Q: The target is thymidylate kinase from Synergistota: MFITLEGIDGCGKSTQARMLYEALGGSRGAVLTREPGGWEGGAALREAVLGGTLRHPWSELFLFLLDRAEHAARVITPALEAGTHVVCERYHDSTLAYQVWGRGMPFGPVRDAALLAAFPKPDVTVLFDIDPELALSRVAKRGKPDAFEGEGLAFMRRICEGYRELASKDMERWLVVECGGRTAEDIFSETRRRLMDKGLAL

The starting nanobody is: EVQLVESGGGVVQPGRSLRLSCAASGFTVWNYEMHWVRQAPGKGLEWIGNILLKGKTYYNPSLKSLVTISRDDSTNTLYLQMNSLRAEDTAIYYCARFNVMRLSFDYWGKGTLVTVSS

The two are predicted to dock like this:
């Protein structure tokens, strides 16, 4: 099963990803990965796209798509073909949420560019939905922000609107989990149950 | 420098039990997914089991009732308990550290030989 985890920074996505990976048996039951940079050699690409040095918004998009092409070829597709679950933090929906709603890029052209390489489709996408103000406060406590975390509250609100709209248009694939005021364990208990209802064997 | 050193191997009679140790240095064992793997003479590697960061364990189904993996965080040591040993359990036993970014084992011990013989 190809499972993607989505949400704004500060939503607890990484904690949930690790909890799911361990519940699946660790490396014997799943691949735990992320975008950008979730492949051997991807650290330089991650630095280039998240480091805040890019001028042109399409340059940012093209680097995310380049990263996804290598990531899919090296990590995602081989794992799925071997019958291994993939737990991936951020994927295609992050590109739409951040580039279209966050950056104001046009939906049609961005979607069409992202579809050119025929990337693997997620079986389930979990949105960890959280109040942007709460998420921003959590990010501030973690120290140095990346290029997207530094954009501020209004940007984070646009991203959240984007995720919610994407989820509303494909309720079969998306699971929306409310995260404010809950422990990581409580959030995971709900997520696990709903993934099992979708056919995930835990 | 990362090192893994297995010990506790030797010659043992069928039906007996044996506990192997893996002393880790250069890293903290509870921060990594750790594995036991064995290689019988003339055979490929056989996965035995793992222990995850919070202590949950998973085992090769064919060995599940015969082995137990544990660790002692105070001594930075991983253990493999083997029970009811059989001649087919004769192998070199390795501990290995899994690297999530590489999706592979990045450090292995040199192994410890277990010979099950009457």
């Amino acid at each position: 099963m190809f499972i993607t985890l989505e949400g704004i920074d500060g939503c607890g996505k990484s904690t949930q990803a690790r909890m799911l990976y361990e519940a699946l048996g660790g490396s014997r039951g799943a691949v735990l990965t992320r975008e950008p940079g979730g492949w051997e050699g991807g650290a330089a690409l991650r630095e280039a796209v998240l480091g805040g040095t890019l001028r042109h918004p399409w340059s940012e998009l093209f680097l995310f798509l380049l990263d996804r092409a290598e990531h899919a070829a090296r990590v995602i597709t081989p794992a799925l073909e071997a019958g291994t679950h993939v737990v991936c933090e951020r994927y295609h929906d992050s590109t739409l949420a951040y580039q279209v709603w966050g950056r104001g890029m046009p939906f049609g052209p961005v979607r069409d560019a992202a579809l050119l390489a025929a990337f693997p489709k997620p079986d389930v996408t979990v949105l960890f939905d959280i109040d942007p103000e709460l998420a921003l406060s959590r990010v501030a406590k973690r120290g140095k922000p990346d290029a997207f975390e530094g954009e501020g509250l209004a940007f984070m609100r646009r991203i959240c609107e984007g995720y919610r709209e994407l989820a509303s248009k494909d309720m079969e694939r998306w699971l929306v989990v409310e995260c404010g005021g809950r422990t990581a364990e409580d959030i995971f208990s709900e997520t696990r149950r709903r993934l099992m209802d979708k056919g995930l064997a835990l | 420098e990362v090192q893994l050193v297995e010990s506790g191997g030797g010659v043992v009679q069928p039906g007996r039990s044996l506990r192997l140790s893996c002393a880790a240095s250069g890293f903290t064992v509870w921060n990594y997914e750790m594995h036991w793997v064995r290689q019988a003479p003339g055979k490929g590697l056989e996965w035995i089991g793992n222990i995850l960061l919070k202590g949950k364990t998973y085992y090769n189904p064919s060995l599940k009732s015969l082995v137990t993996i544990s660790r002692d965080d105070s001594t930075n040591t991983l253990y493999l308990q083997m029970n009811s040993l059989r001649a087919e359990d004769t192998a070199i036993y390795y501990c290995a550290r899994f690297n999530v970014m590489r999706l592979s084992f990045d450090y292995w011990g040199k192994g410890t030989l277990v010979t099950v013989s009457s």

A: All structures and binding effects here are computed, so they are plausible estimates rather than measurements.

Q: The first variant changes the binder's leucine 53 to tryptophan in CDR2. The leucine rests against target Arg18. What happens?

A: Predicted binding is improved, and this variant becomes the parent, the design that further substitutions build on. Trp53 keeps the Arg18 contact. Binder Glu33 now also leans on target Tyr21, binder Lys54 forms a salt bridge with target Glu185, and binder Lys56 gains a backbone hydrogen bond to target Glu22. The larger ring may settle the surrounding loop.

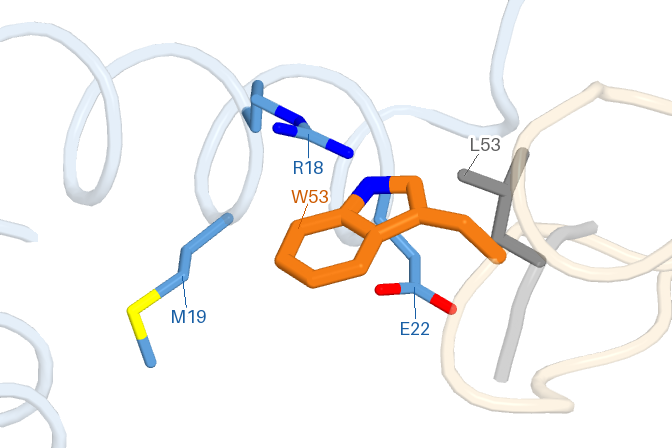
Leucine 53 to tryptophan, with the old side chain gray, the new one orange, and target Arg18, Met19 and Glu22 blue. The close-ups each come from a single predicted structure, whose polar contacts are dashed; the description keeps to bonds found in a majority of the models.

Q: What about glutamate 33 to aspartate in CDR1, together with leucine 103 to glycine in CDR3? Glu33 hydrogen-bonds to target Tyr21 and Ser27 and touches Gly26, while Leu103 covers target Val31 and Val75.

A: Predicted binding is much weaker, and no reliable complex emerges. Aspartate may fall short of the polar partners, and glycine removes a hydrophobic side chain, but the two effects cannot be separated.

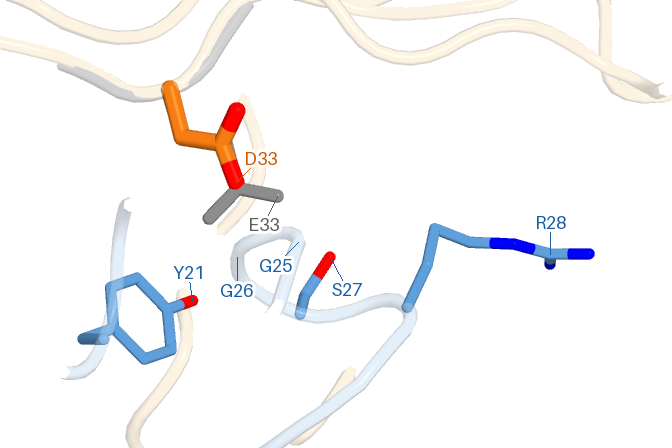
Glutamate 33 to aspartate, overlaid on the parent's pose near target Tyr21 and Ser27.

Q: Binder Leu52 in CDR2 lies against target Glu22 and Gly26. How does leucine 52 to arginine fare?

A: The calculation strongly disfavors it and cannot place the binder with confidence. Despite the nearby glutamate, a long, charged side chain probably fits this spot poorly.

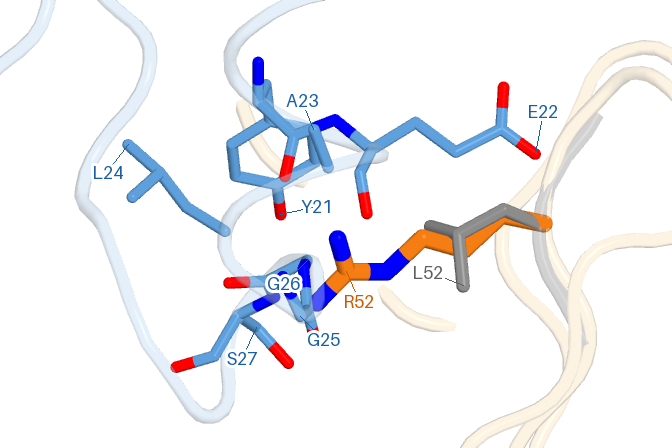
Leucine 52 to arginine, overlaid on the parent's pose near target Glu22 and Gly26.

Q: And phenylalanine 98 to histidine in CDR3, where the ring sits against target Ser27?

A: Predicted affinity is lower. His98 still touches Ser27, and binder Trp53 adds a contact with target Leu32, so the contacts do not explain the loss. The larger, less polar ring may simply fill the space better.

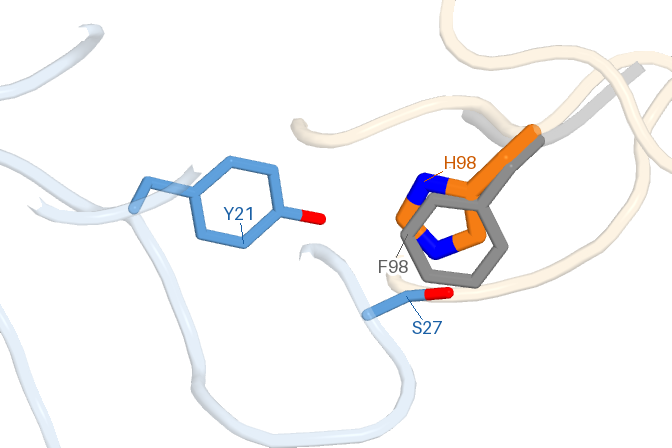
Phenylalanine 98 to histidine, beside target Tyr21 and Ser27.

Q: Binder Lys56 in CDR2 touches target Glu22 and makes a backbone hydrogen bond to it. What does lysine 56 to isoleucine do?

A: Predicted binding is sharply reduced, leaving the pose uncertain. A branched side chain might disturb the loop, and losing a positive charge near Glu22 could also matter.

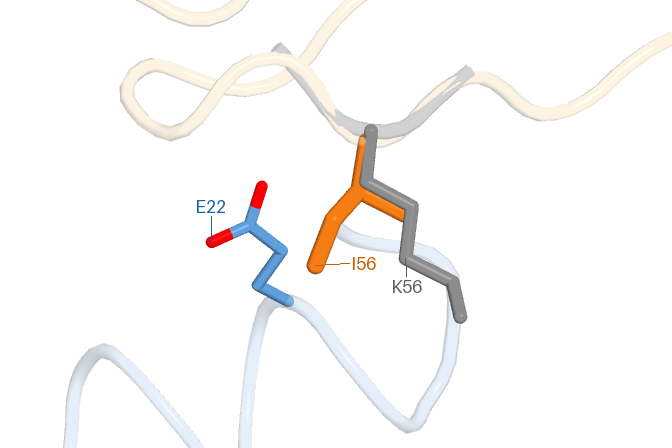
Lysine 56 to isoleucine, overlaid on the parent's pose near target Glu22.

Q: Binder Asn50, also in CDR2, hydrogen-bonds to the backbone of target Gly25. What follows from asparagine 50 to glycine?

A: Predicted affinity is far lower, with no dependable placement on the target. Glycine has no side chain to supply that bond and may also loosen the binder's backbone.

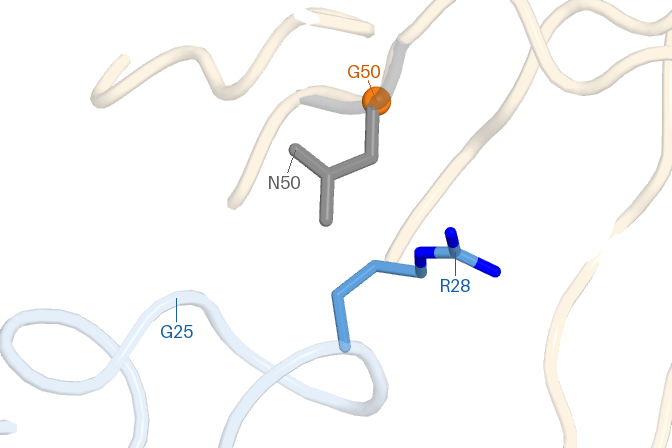
Asparagine 50 to glycine, overlaid on the parent's pose near target Gly25 and Arg28.

Q: How about glutamate 33 to glutamine alone? Glu33 bonds to target Tyr21 and to both the side chain and backbone of target Ser27.

A: Predicted binding is far weaker, and the complex is poorly defined. Glutamine has similar reach but is neutral and trades an acceptor oxygen for a donor group. The site seems to need a carboxylate.

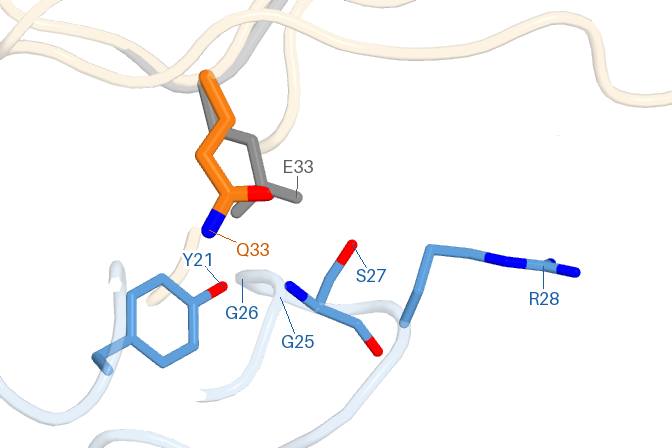
Glutamate 33 to glutamine, overlaid on the parent's pose near target Tyr21 and Ser27.

Q: And asparagine 50 to aspartate, at the binder's hydrogen bond to target Gly25?

A: This is heavily disfavored by the calculation, which yields no trustworthy arrangement. If Asn50 donates its hydrogen bond to a backbone carbonyl, aspartate could not replace it despite the matching size.

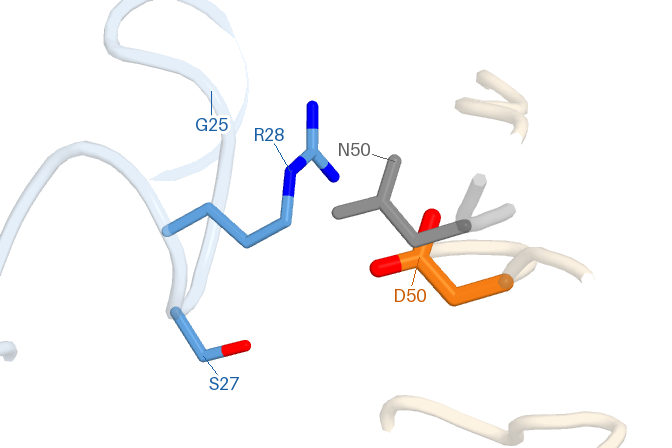
Asparagine 50 to aspartate, with target Gly25, Ser27 and Arg28.

Q: The next variant combines tyrosine 58 to tryptophan in CDR2 with valine 100 to isoleucine in CDR3. Tyr58 hydrogen-bonds to the target backbone at Glu22 and Ala23 and lies on Gly25, while Val100 touches target Leu32. What is the result?

A: Predicted affinity is higher, and both substitutions enter the parent. Trp58 keeps the Glu22 bond and rests on Ala23 and Gly25, and Ile100 reaches target Tyr21 as well as Leu32. Binder Trp53 gains packing and a backbone hydrogen bond with Glu22, while binder Lys56 loses its own bond there. Binder Arg102 also meets target Glu40. Fuller packing is a likely reason, though neither substitution can be credited alone.

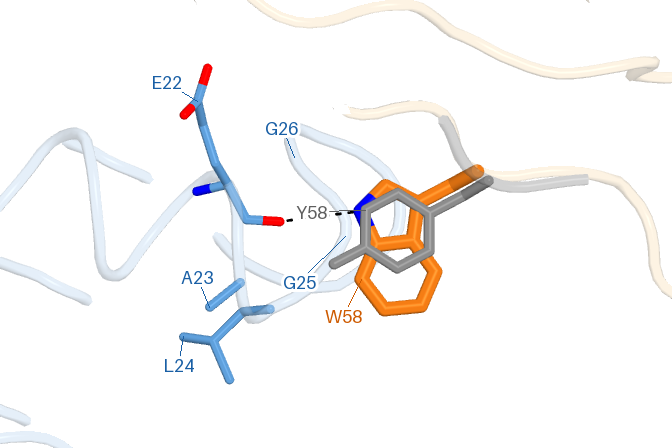
Tyrosine 58 to tryptophan, beside target Glu22, Ala23 and Gly25.

Q: What does phenylalanine 98 to glycine do at the contact with target Ser27?

A: Predicted binding is greatly reduced, and no convincing pose remains. Removing the ring probably leaves a cavity beside the target loop.

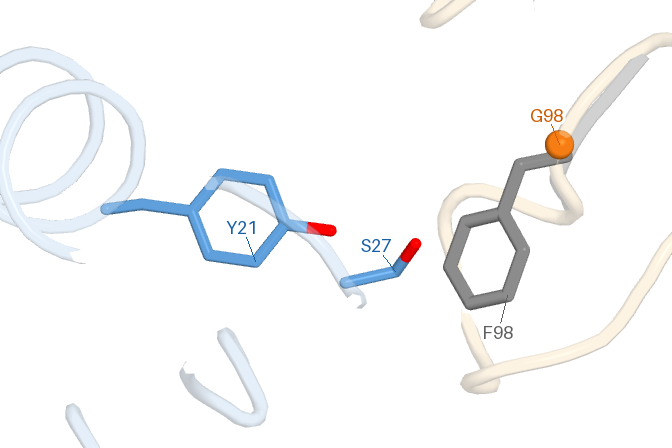
Phenylalanine 98 to glycine, overlaid on the parent's pose near target Tyr21 and Ser27.

Q: Binder Met101 in CDR3 touches target Gly38. How does methionine 101 to glutamate compare?

A: Predicted binding is stronger, making this the new parent. Glu101 only grazes target Arg34, and binder Arg102 loses its contact with target Glu40. Attraction to the positive arginine may help, but the contacts give no clear explanation.

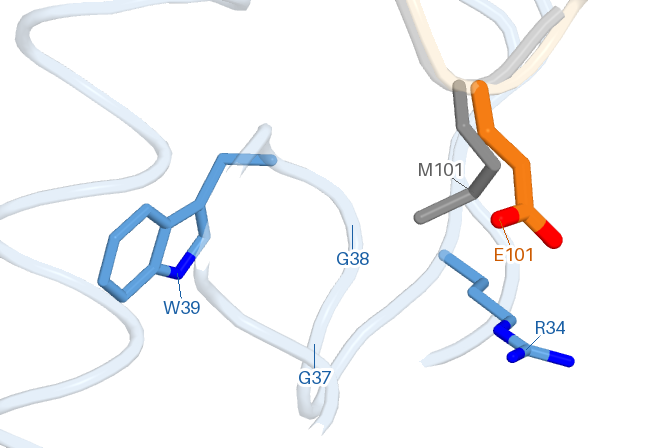
Methionine 101 to glutamate, near target Arg34 and Gly38.

Q: What about phenylalanine 98 to glutamine, again replacing the ring against target Ser27?

A: Predicted affinity is much lower. Gln98 touches Ser27 and even hydrogen-bonds to it, but binder Ile100 loses contact with target Tyr21. Together with histidine and glycine, this suggests that nonpolar bulk matters more here than an extra hydrogen bond.

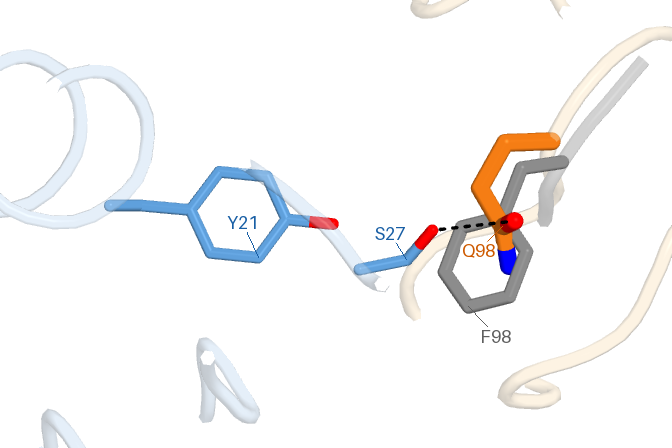
Phenylalanine 98 to glutamine, beside target Tyr21 and Ser27.

Q: Binder Ser104 in CDR3 makes no consistent contact with the target. What comes of serine 104 to tyrosine?

A: Predicted binding is essentially unchanged, so the parent keeps serine. Tyrosine finds no lasting partner either, presumably because it lies too far from the target.

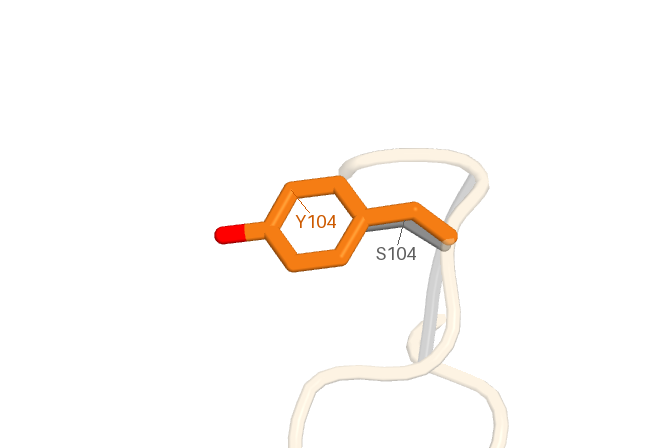
Serine 104 to tyrosine, with no target residue close enough to draw.

Q: What happens with asparagine 50 to threonine plus leucine 52 to phenylalanine? Asn50 bonds to target Gly25, and Leu52 now touches target Tyr21, Glu22 and Gly26.

A: The calculation strongly disfavors the pair. Thr50 makes no stable contact, and Phe52 keeps Glu22 and Gly26 but loses Tyr21. Binder Glu33 comes away from Gly26, and binder Trp53 and Lys54 lose their backbone hydrogen bonds to Glu22. Threonine may be too short, or phenylalanine may displace the loop, or both.

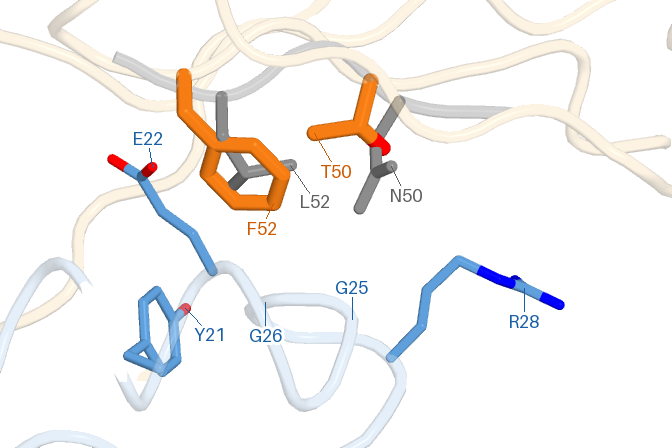
Asparagine 50 to threonine and leucine 52 to phenylalanine, near target Tyr21, Glu22, Gly25 and Gly26.

Q: And tryptophan 58 to histidine? Trp58 bonds to the target backbone at Glu22 and covers Ala23 and Gly25.

A: Predicted binding is weaker. His58 retains only the Gly25 contact. Its smaller ring probably cannot reach the backbone groups available to tyrosine or tryptophan.

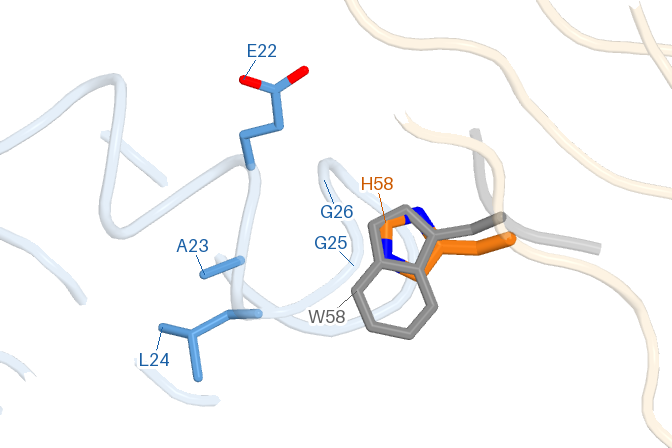
Tryptophan 58 to histidine, beside target Glu22, Ala23 and Gly25.

Q: Which design is best overall?

A: It carries leucine 53 to tryptophan, tyrosine 58 to tryptophan, valine 100 to isoleucine and methionine 101 to glutamate. Its predicted binding is far stronger than the starting design's, and its interface is confidently modelled. Its sequence is: EVQLVESGGGVVQPGRSLRLSCAASGFTVWNYEMHWVRQAPGKGLEWIGNILWKGKTWYNPSLKSLVTISRDDSTNTLYLQMNSLRAEDTAIYYCARFNIERLSFDYWGKGTLVTVSS

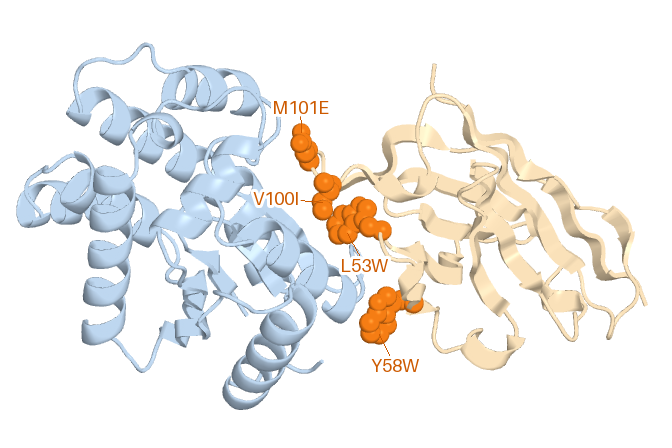
The final complex, with the target pale blue, the binder pale orange and the substituted side chains as orange spheres.

Q: What does this target want from a binder?

A: The predictions favor precise polar partners for the target loop from Gly25 to Arg28. On the binder, that means glutamate at 33 and asparagine at 50, supported by nonpolar Leu52 and Phe98. Binder His35, Trp47 and Leu103 also contact the target, though no variant tests them alone.

Around that core, the calculation favors large rings at binder positions 53 and 58, against the target helix spanning Arg18 to Ala23. The evidence for Trp58 over tyrosine is shared with binder Ile100, which covers target Tyr21 and Leu32. Glutamate at 101 and lysine at 56 are also preferred, for less certain reasons.

The predictions argue against even conservative swaps such as glutamine at 33 or aspartate at 50. They also disfavor arginine at 52, isoleucine at 56, histidine at 58, and small or polar side chains at 98.